Q: An aspartate flanked by a glutamine and small alanines marks a helical face of the target, a bacterial ferritin-like domain-containing protein. The binder is a nanobody, and numbering is sequential along each chain.

Target: MPESKTLHELFVDELKDAYDAEKQLVKALRKMSSSATHPDLSDAFATHLEETNGQVAILEEVFEILDMRPRGKHCPGIAGIIEEGNEAMEEIEKSPVLDAALCGGGKRAEHYEIAAYTTLVAMANQLGLSDASERLQAILDQEIATDAKLDVLAEALLPLAAAEGGEEEGEDDEEEQEDEEEAAPAPKKSAAKKATAKKSSKR

Starting nanobody: QVQLVESGGGLVQPRGSLRLSCAASGFTDPPFMMSWYRQAPGKEREMVSTILIRIDHTNYSDSVKGRFTISRDNAKNTVYLHMNSLKPEDTAVYYCNAYSRSGNPWGQGTQVTVSS

Predicted structure:
């Protein structure tokens, strides 16, 4: 049965959701870091794991500002994103192709968090909670930074992923022809993750 | 041109101390996060410490907690890494990295060597 809520109550509920999401992500980032084969991707996940542990501590400071105990509320959104990442790690063996999938899954998680923290900052500002807003903004800045790092990584990872698949096919030489869509073709726009990789990043 | 310039590396005895500096310039917007990484010979580059500029929130890798401290000077766009109780395992090239709306540059690195 729907209940009447104030903006402050919504803010607290969303804060609890973000807290749970960060705790879920700590576990996921450890697994993603160990599953990644490209050293820069593995390092990016390990670095963000430590940053995410720091974000949990920052959120606990926000709860303290509100004179509340830190408590999470299960976050189904991030759980679904993490489940998709787990499926990729189960279905794809360690390889540049798995790296591309993990990088894309990381991007999805970051955009989820960017949207969540953008909203939390806006609510904190409307409620006049400037100390909380500053802390939430610091978390948001960090997620934006990670998202940018993943863009740079994707530019390096996708050509490696594309080369591995093409290399193995070429050895068999029984080419079913028309599929020879010019190596590096314009990717099917809707299939984001398998977009053509451009390892050559000449800048 | 956005640039990060590290300095302060050198040779130091075990249990000694050293302070690294990273001076940032050329940013149209100030960095919101700055980090120290290190790379020892034959190893992957690893994070050492990070600071979120807005609130001075710091993180450290487990291998340096309690021994290293990251700090910054607001007036100079400079971040420091204060390294105490140095061990031979801390020998590495130390790199500064920053995140801002105008770029995510890396510095060229400064060598730290800890040996008896």
């Amino acid at each position: 049965m729907p209940e009447s809520k104030t903006l402050h109550e919504l803010f607290v509920d969303e804060l609890k959701d973000a807290y749970d999401a960060e705790k879920q992500l700590v576990k996921a980032l450890r697994k993603m870091s160990s599953s990644a084969t490209h050293p820069d991707l593995s390092d990016a996940f390990a670095t963000h794991l430590e940053e995410t542990n720091g974000q949990v501590a920052i959120l606990e400071e926000v709860f303290e500002i509100l004179d509340m105990r830190p408590r999470g509320k299960h976050c189904p959104g991030i759980a679904g994103i993490i489940e998709e990442g787990n499926e990729a790690m189960e279905e794809i063996e360690k390889s540049p192709v798995l790296d591309a999938a993990l990088c894309g899954g990381g991007k999805r998680a970051e955009h989820y968090e960017i949207a969540a923290y953008t909203t939390l900052v806006a609510m904190a500002n409307q409620l006049g909670l400037s100390d909380a807003s500053e802390r939430l903004q610091a978390i948001l800045d960090q997620e934006i930074a990670t998202d940018a790092k993943l863009d740079v990584l994707a530019e390096a990872l996708l050509p490696l992923a594309a080369a591995e698949g093409g290399e193995e096919e070429g050895e068999d030489d029984e080419e079913e022809q028309e599929d020879e869509e010019e190596a590096a073709p314009a990717p099917k726009k809707s299939a984001a993750k398998k977009a053509t990789a451009k390892k050559s990043s000449k800048r | 041109q956005v640039q990060l310039v590290e300095s302060g590396g050198g040779l130091v005895q075990p249990r000694g101390s050293l302070r690294l500096s990273c001076a940032a310039s050329g940013f149209t917007d100030p960095p919101f996060m700055m980090s120290w990484y290190r790379q020892a010979p034959g190893k992957e580059r690893e994070m050492v410490s990070t600071i979120l500029i807005r609130i001075d929130h710091t993180n450290y890798s487990d291998s340096v907690k309690g021994r290293f401290t990251i700090s910054r000077d607001n007036a100079k766009n400079t971040v420091y890494l204060h390294m105490n109780s140095l061990k031979p395992e801390d020998t590495a090239v130390y790199y500064c990295n920053a995140y801002s709306r105008s770029g995510n540059p890396w510095g060229q690195g400064t060598q730290v060597t800890v040996s008896s």

How do they meet?

A: That aspartate, the target's Asp141, forms a salt bridge with the binder's Arg54, while all three CDR loops touch the helices. The structures here are computed, so every effect on binding is a prediction, not a measurement.

Q: The first trial pairs R54L with N59T, both in CDR2. What happens?

A: Computed binding goes down. Besides bridging to Asp141, Arg54 lies against the target's Glu134, Gln137 and Ala138, whereas Asn59 only grazes the surface. The variant has no reliable pose. Losing a positive charge beside acidic residues is a plausible cause, but the substitutions are not separated.

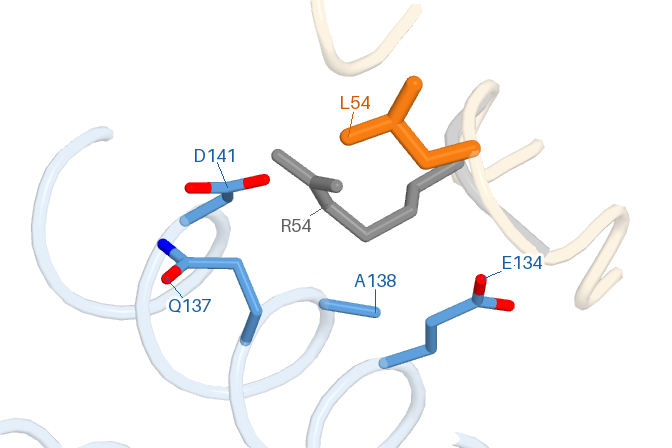
R54L overlaid on the earlier pose near Glu134, Gln137, Ala138 and Asp141, with the old side chain gray, the new one orange and target residues blue. Dashes in these pictures mark polar contacts in a single prediction; the text follows the consensus of the predictions, so the two can differ.

Q: What about F32N in CDR1 with H57M?

A: The pair comes out far behind in the prediction, with no dependable placement. Phe32 rests on the target's Asp141 and Ala145, and His57 touches Ile58 and hydrogen-bonds to the backbone of Gly54. Asparagine offers less nonpolar surface and methionine cannot donate that bond, so either could be responsible.

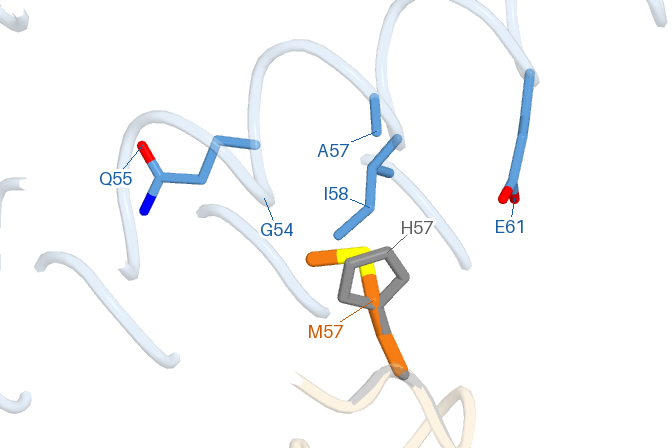
H57M overlaid on the earlier pose near the target's Gly54, Ala57, Ile58 and Glu61.

Q: And Y99M, in CDR3?

A: The modelled interface deteriorates. Tyr99 lies against the target's Ala145 and Lys149, and a flexible methionine may replace its flat ring poorly in this setting. The new pose is too uncertain to tell.

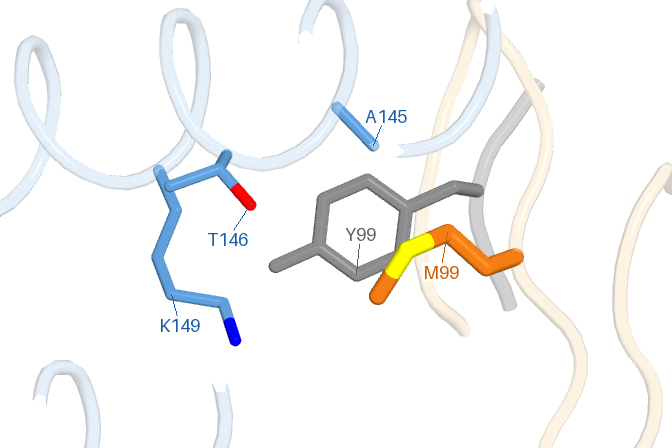
Y99M beside the target's Ala145, Thr146 and Lys149.

Q: Suppose H57G comes with Y99F?

A: Together they are predicted to destabilize the complex greatly, and no clear pose emerges. Glycine removes the side chain that meets the target's Gly54 and Ile58, while phenylalanine removes only a hydroxyl. This trial alone cannot divide the blame.

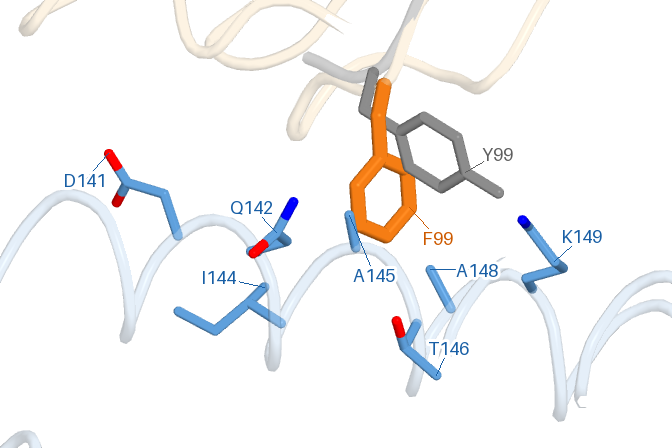
Y99F overlaid on the earlier pose near the target's Ile144, Ala145, Ala148 and Lys149.

Q: How does T50R fare in CDR2?

A: Computed binding goes down sharply. Thr50 only brushes the target's Glu51 and Gln142. Arginine might seem a match for the glutamate, but the binder finds no trustworthy placement, perhaps because so long a side chain lacks room.

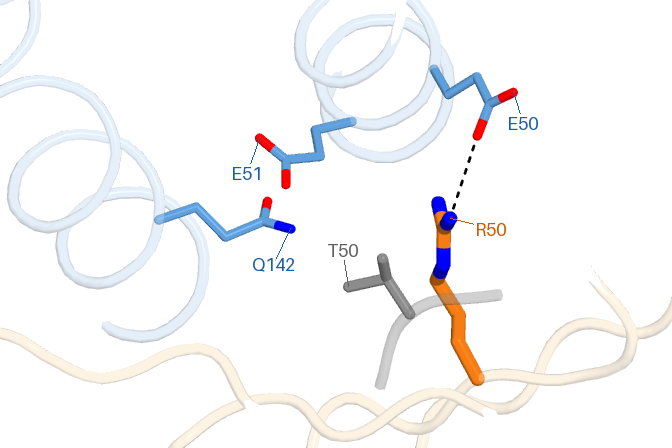
T50R near the target's Glu50, Glu51 and Gln142.

Q: And L52M, in the same loop?

A: It comes out far behind in the prediction. Leu52 sits against the target's Ala138 and Gln142. Methionine is also nonpolar, but longer and unbranched, so shape may be the problem, though its contacts cannot be established.

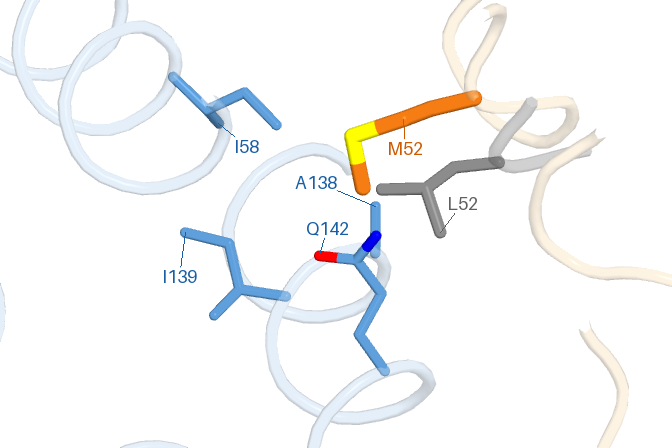
L52M near the target's Ile58, Ala138, Ile139 and Gln142.

Q: What does Y99F do alone?

A: The modelled interface improves, and this becomes the baseline. The ring keeps the target's Ala145 and trades Lys149 for Ala148, a nonpolar patch that plausibly suits a ring without a hydroxyl. This also points to H57G as the liability in the earlier pair.

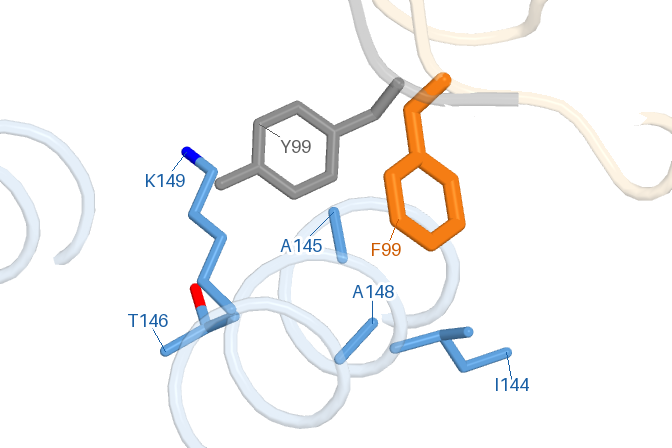
Y99F beside the target's Ala145, Ala148 and Lys149.

Q: From there, N59L with F99R?

A: Computed binding goes down steeply, and the pose becomes uncertain. Arginine replaces the ring on the target's Ala145 and Ala148 with a charged side chain. Leucine removes a polar group near its Glu50, Glu51 and Gln142. Either could be a mismatch.

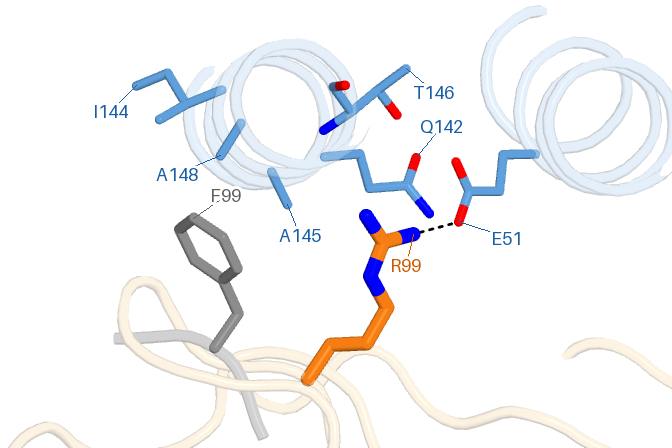
F99R near the target's Gln142, Ile144, Ala145 and Ala148.

Q: What about F32L?

A: This substitution is predicted to stabilize the complex and joins Phe99 in the baseline. Leucine rests on the target's Asp141, just as phenylalanine does in the preceding baseline. A smaller side chain may fit more easily, but the contacts do not explain the gain.

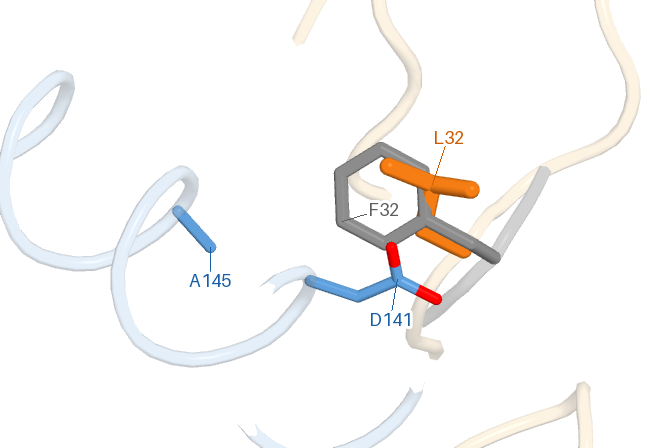
F32L beside the target's Asp141 and Ala145.

Q: Next, M33Y in CDR1 with F99M?

A: The modelled interface deteriorates badly. Tyr33 presses on the target's Gln142 and Ala145, which Met33 only skims. Met99 keeps Ala145 but gives up the ring's contacts with Ile144 and Ala148. Elsewhere, the binder's Arg54 gains a salt bridge to Glu134 and Asn59 a hydrogen bond to the Glu50 backbone, while Lys65 loses its bridge to Glu50.

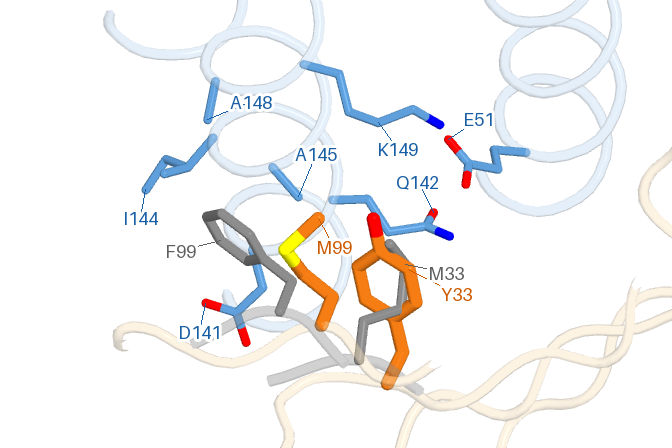
M33Y and F99M near the target's Glu51, Gln142, Ile144, Ala145 and Ala148.

Q: And M33Y by itself?

A: It too comes out far behind in the prediction. Tyr33 again meets the target's Gln142 and Ala145, and the binder's Phe99 loses Ile144. The added bulk may disturb the neighboring loop's fit.

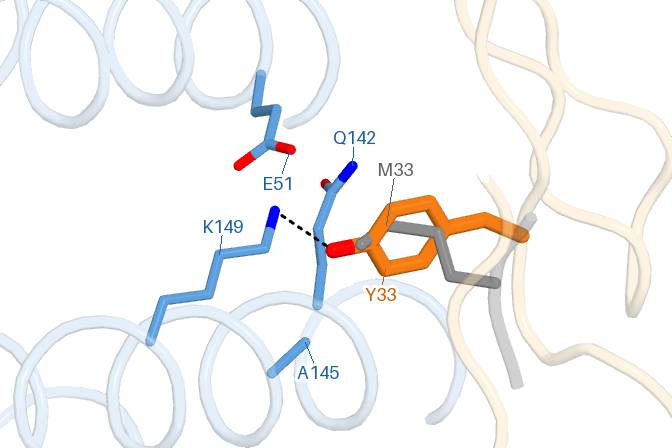
M33Y near the target's Glu51, Gln142, Ala145 and Lys149.

Q: And F99M by itself?

A: Computed binding goes down a long way, with no reliable pose. As with Y99M, this arrangement seems to depend on a ring, which here covers the target's Ile144, Ala145 and Ala148.

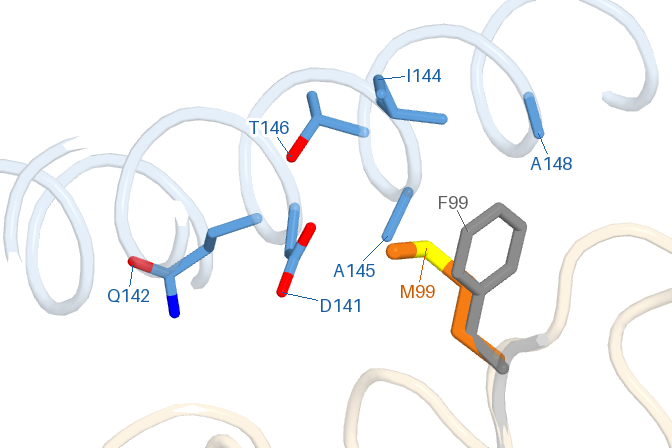
F99M overlaid on the earlier pose near the target's Ile144, Ala145 and Ala148.

Q: What if F99M comes with L52V?

A: The pair comes out ahead in the prediction, and both enter the baseline. The binder shifts, with Val52 only grazing the target's Ile58, Ala138 and Gln142, and Met99 now lying against Glu51, Gln142 and Ala145. The binder's Met33 settles on Glu51, Arg45 bridges to Asp43, and Arg54 exchanges packing on Glu134 for a salt bridge. Framework residues Glu44 and Met47 leave the target's Pro39 and Thr47.

Shortening residue 52 apparently permits a pose that suits Met99, although L52V is not tested alone.

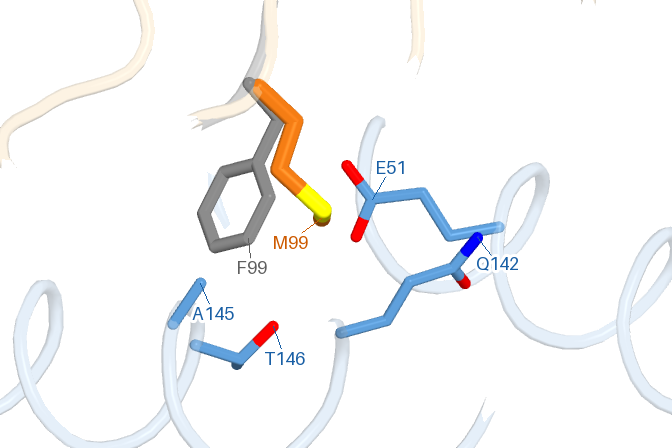
F99M near the target's Glu51, Gln142, Ala145 and Thr146, with the old binder overlaid on the new pose.

Q: How does R54K compare?

A: It is predicted to destabilize the complex severely. Arg54 bridges to the target's Glu134 and Asp141 and lies along Gln137 and Ala138, whereas Lys54 makes no consistent contact. Charge alone seems insufficient, and arginine's longer reach and broad guanidinium group probably matter.

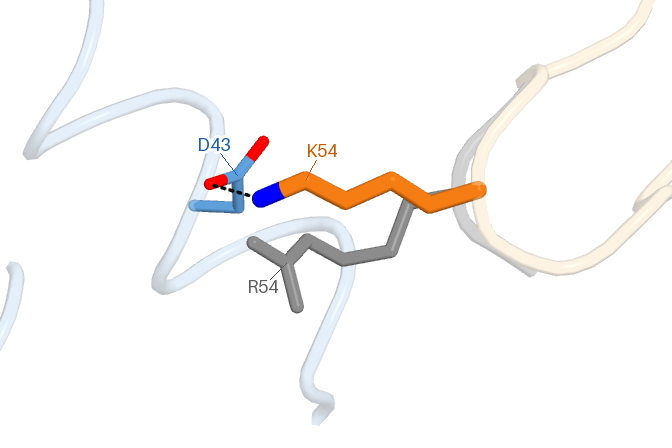
R54K with the target's Asp43 drawn and the old binder overlaid on the new pose.

Q: And L32V with S100A in CDR3?

A: Computed binding goes up, and both are kept. Val32 retains the target's Asp141 and adds Gln142, while Ala100, like the serine, just brushes Ala145. The binder's Met33 gains Gln142 and Arg54 regains packing on Glu134, though Arg101 loses a salt bridge to Asp141. Smaller side chains may allow closer seating, but neither substitution can be credited separately.

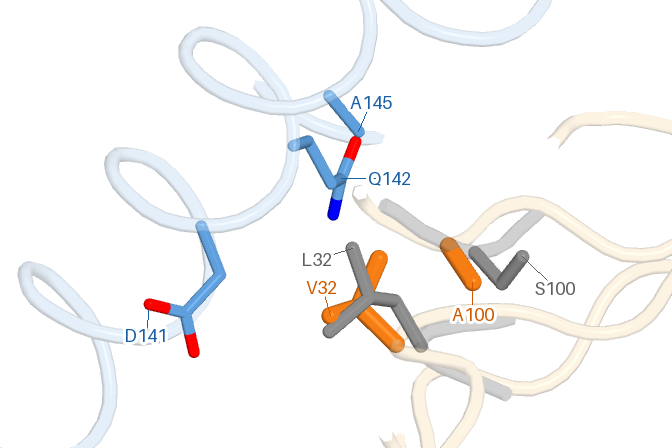
L32V and S100A near the target's Asp141, Gln142 and Ala145.

Q: Which design is best overall?

A: This last baseline, carrying F32V, L52V, Y99M and S100A. It comes out far ahead of the start in the prediction, and its interface is modelled with confidence.

Final nanobody: QVQLVESGGGLVQPRGSLRLSCAASGFTDPPVMMSWYRQAPGKEREMVSTIVIRIDHTNYSDSVKGRFTISRDNAKNTVYLHMNSLKPEDTAVYYCNAMARSGNPWGQGTQVTVSS

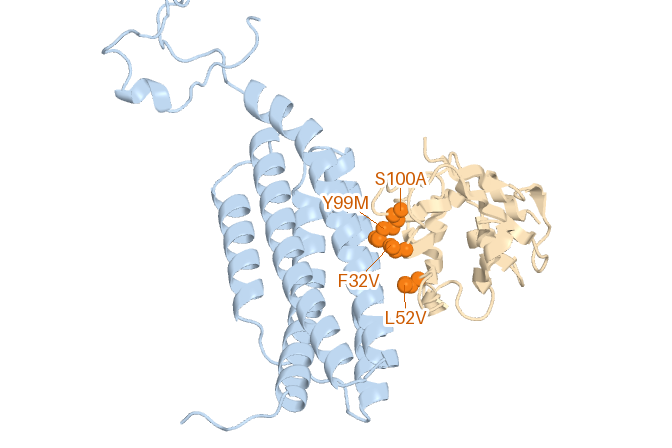
The final complex, with the target pale blue, the binder pale orange and side chains that differ from the start as orange spheres.

Q: So what does this target want from a binder?

A: The predictions favor arginine at binder position 54, spanning the target's Glu134 and Asp141. Beside it, Ile55 covers Ile58, Glu134, Arg135 and Ala138, and His57 meets Ala57 and Ile58 while hydrogen-bonding to Glu61. The framework's Arg45 pairs with Asp43, though neither it nor Ile55 is varied.

Around the target's Gln142, they favor compact nonpolar side chains at binder positions 32 and 52, with methionine at 33. Position 99 depends on the pose: phenylalanine is preferred with Leu52, while methionine works with Val52.

They disfavor lysine at 54, glycine at 57, and longer or bulkier replacements such as Tyr33, Arg50 and Met52. Even on this acidic surface, a positive charge appears to help only where its shape fits.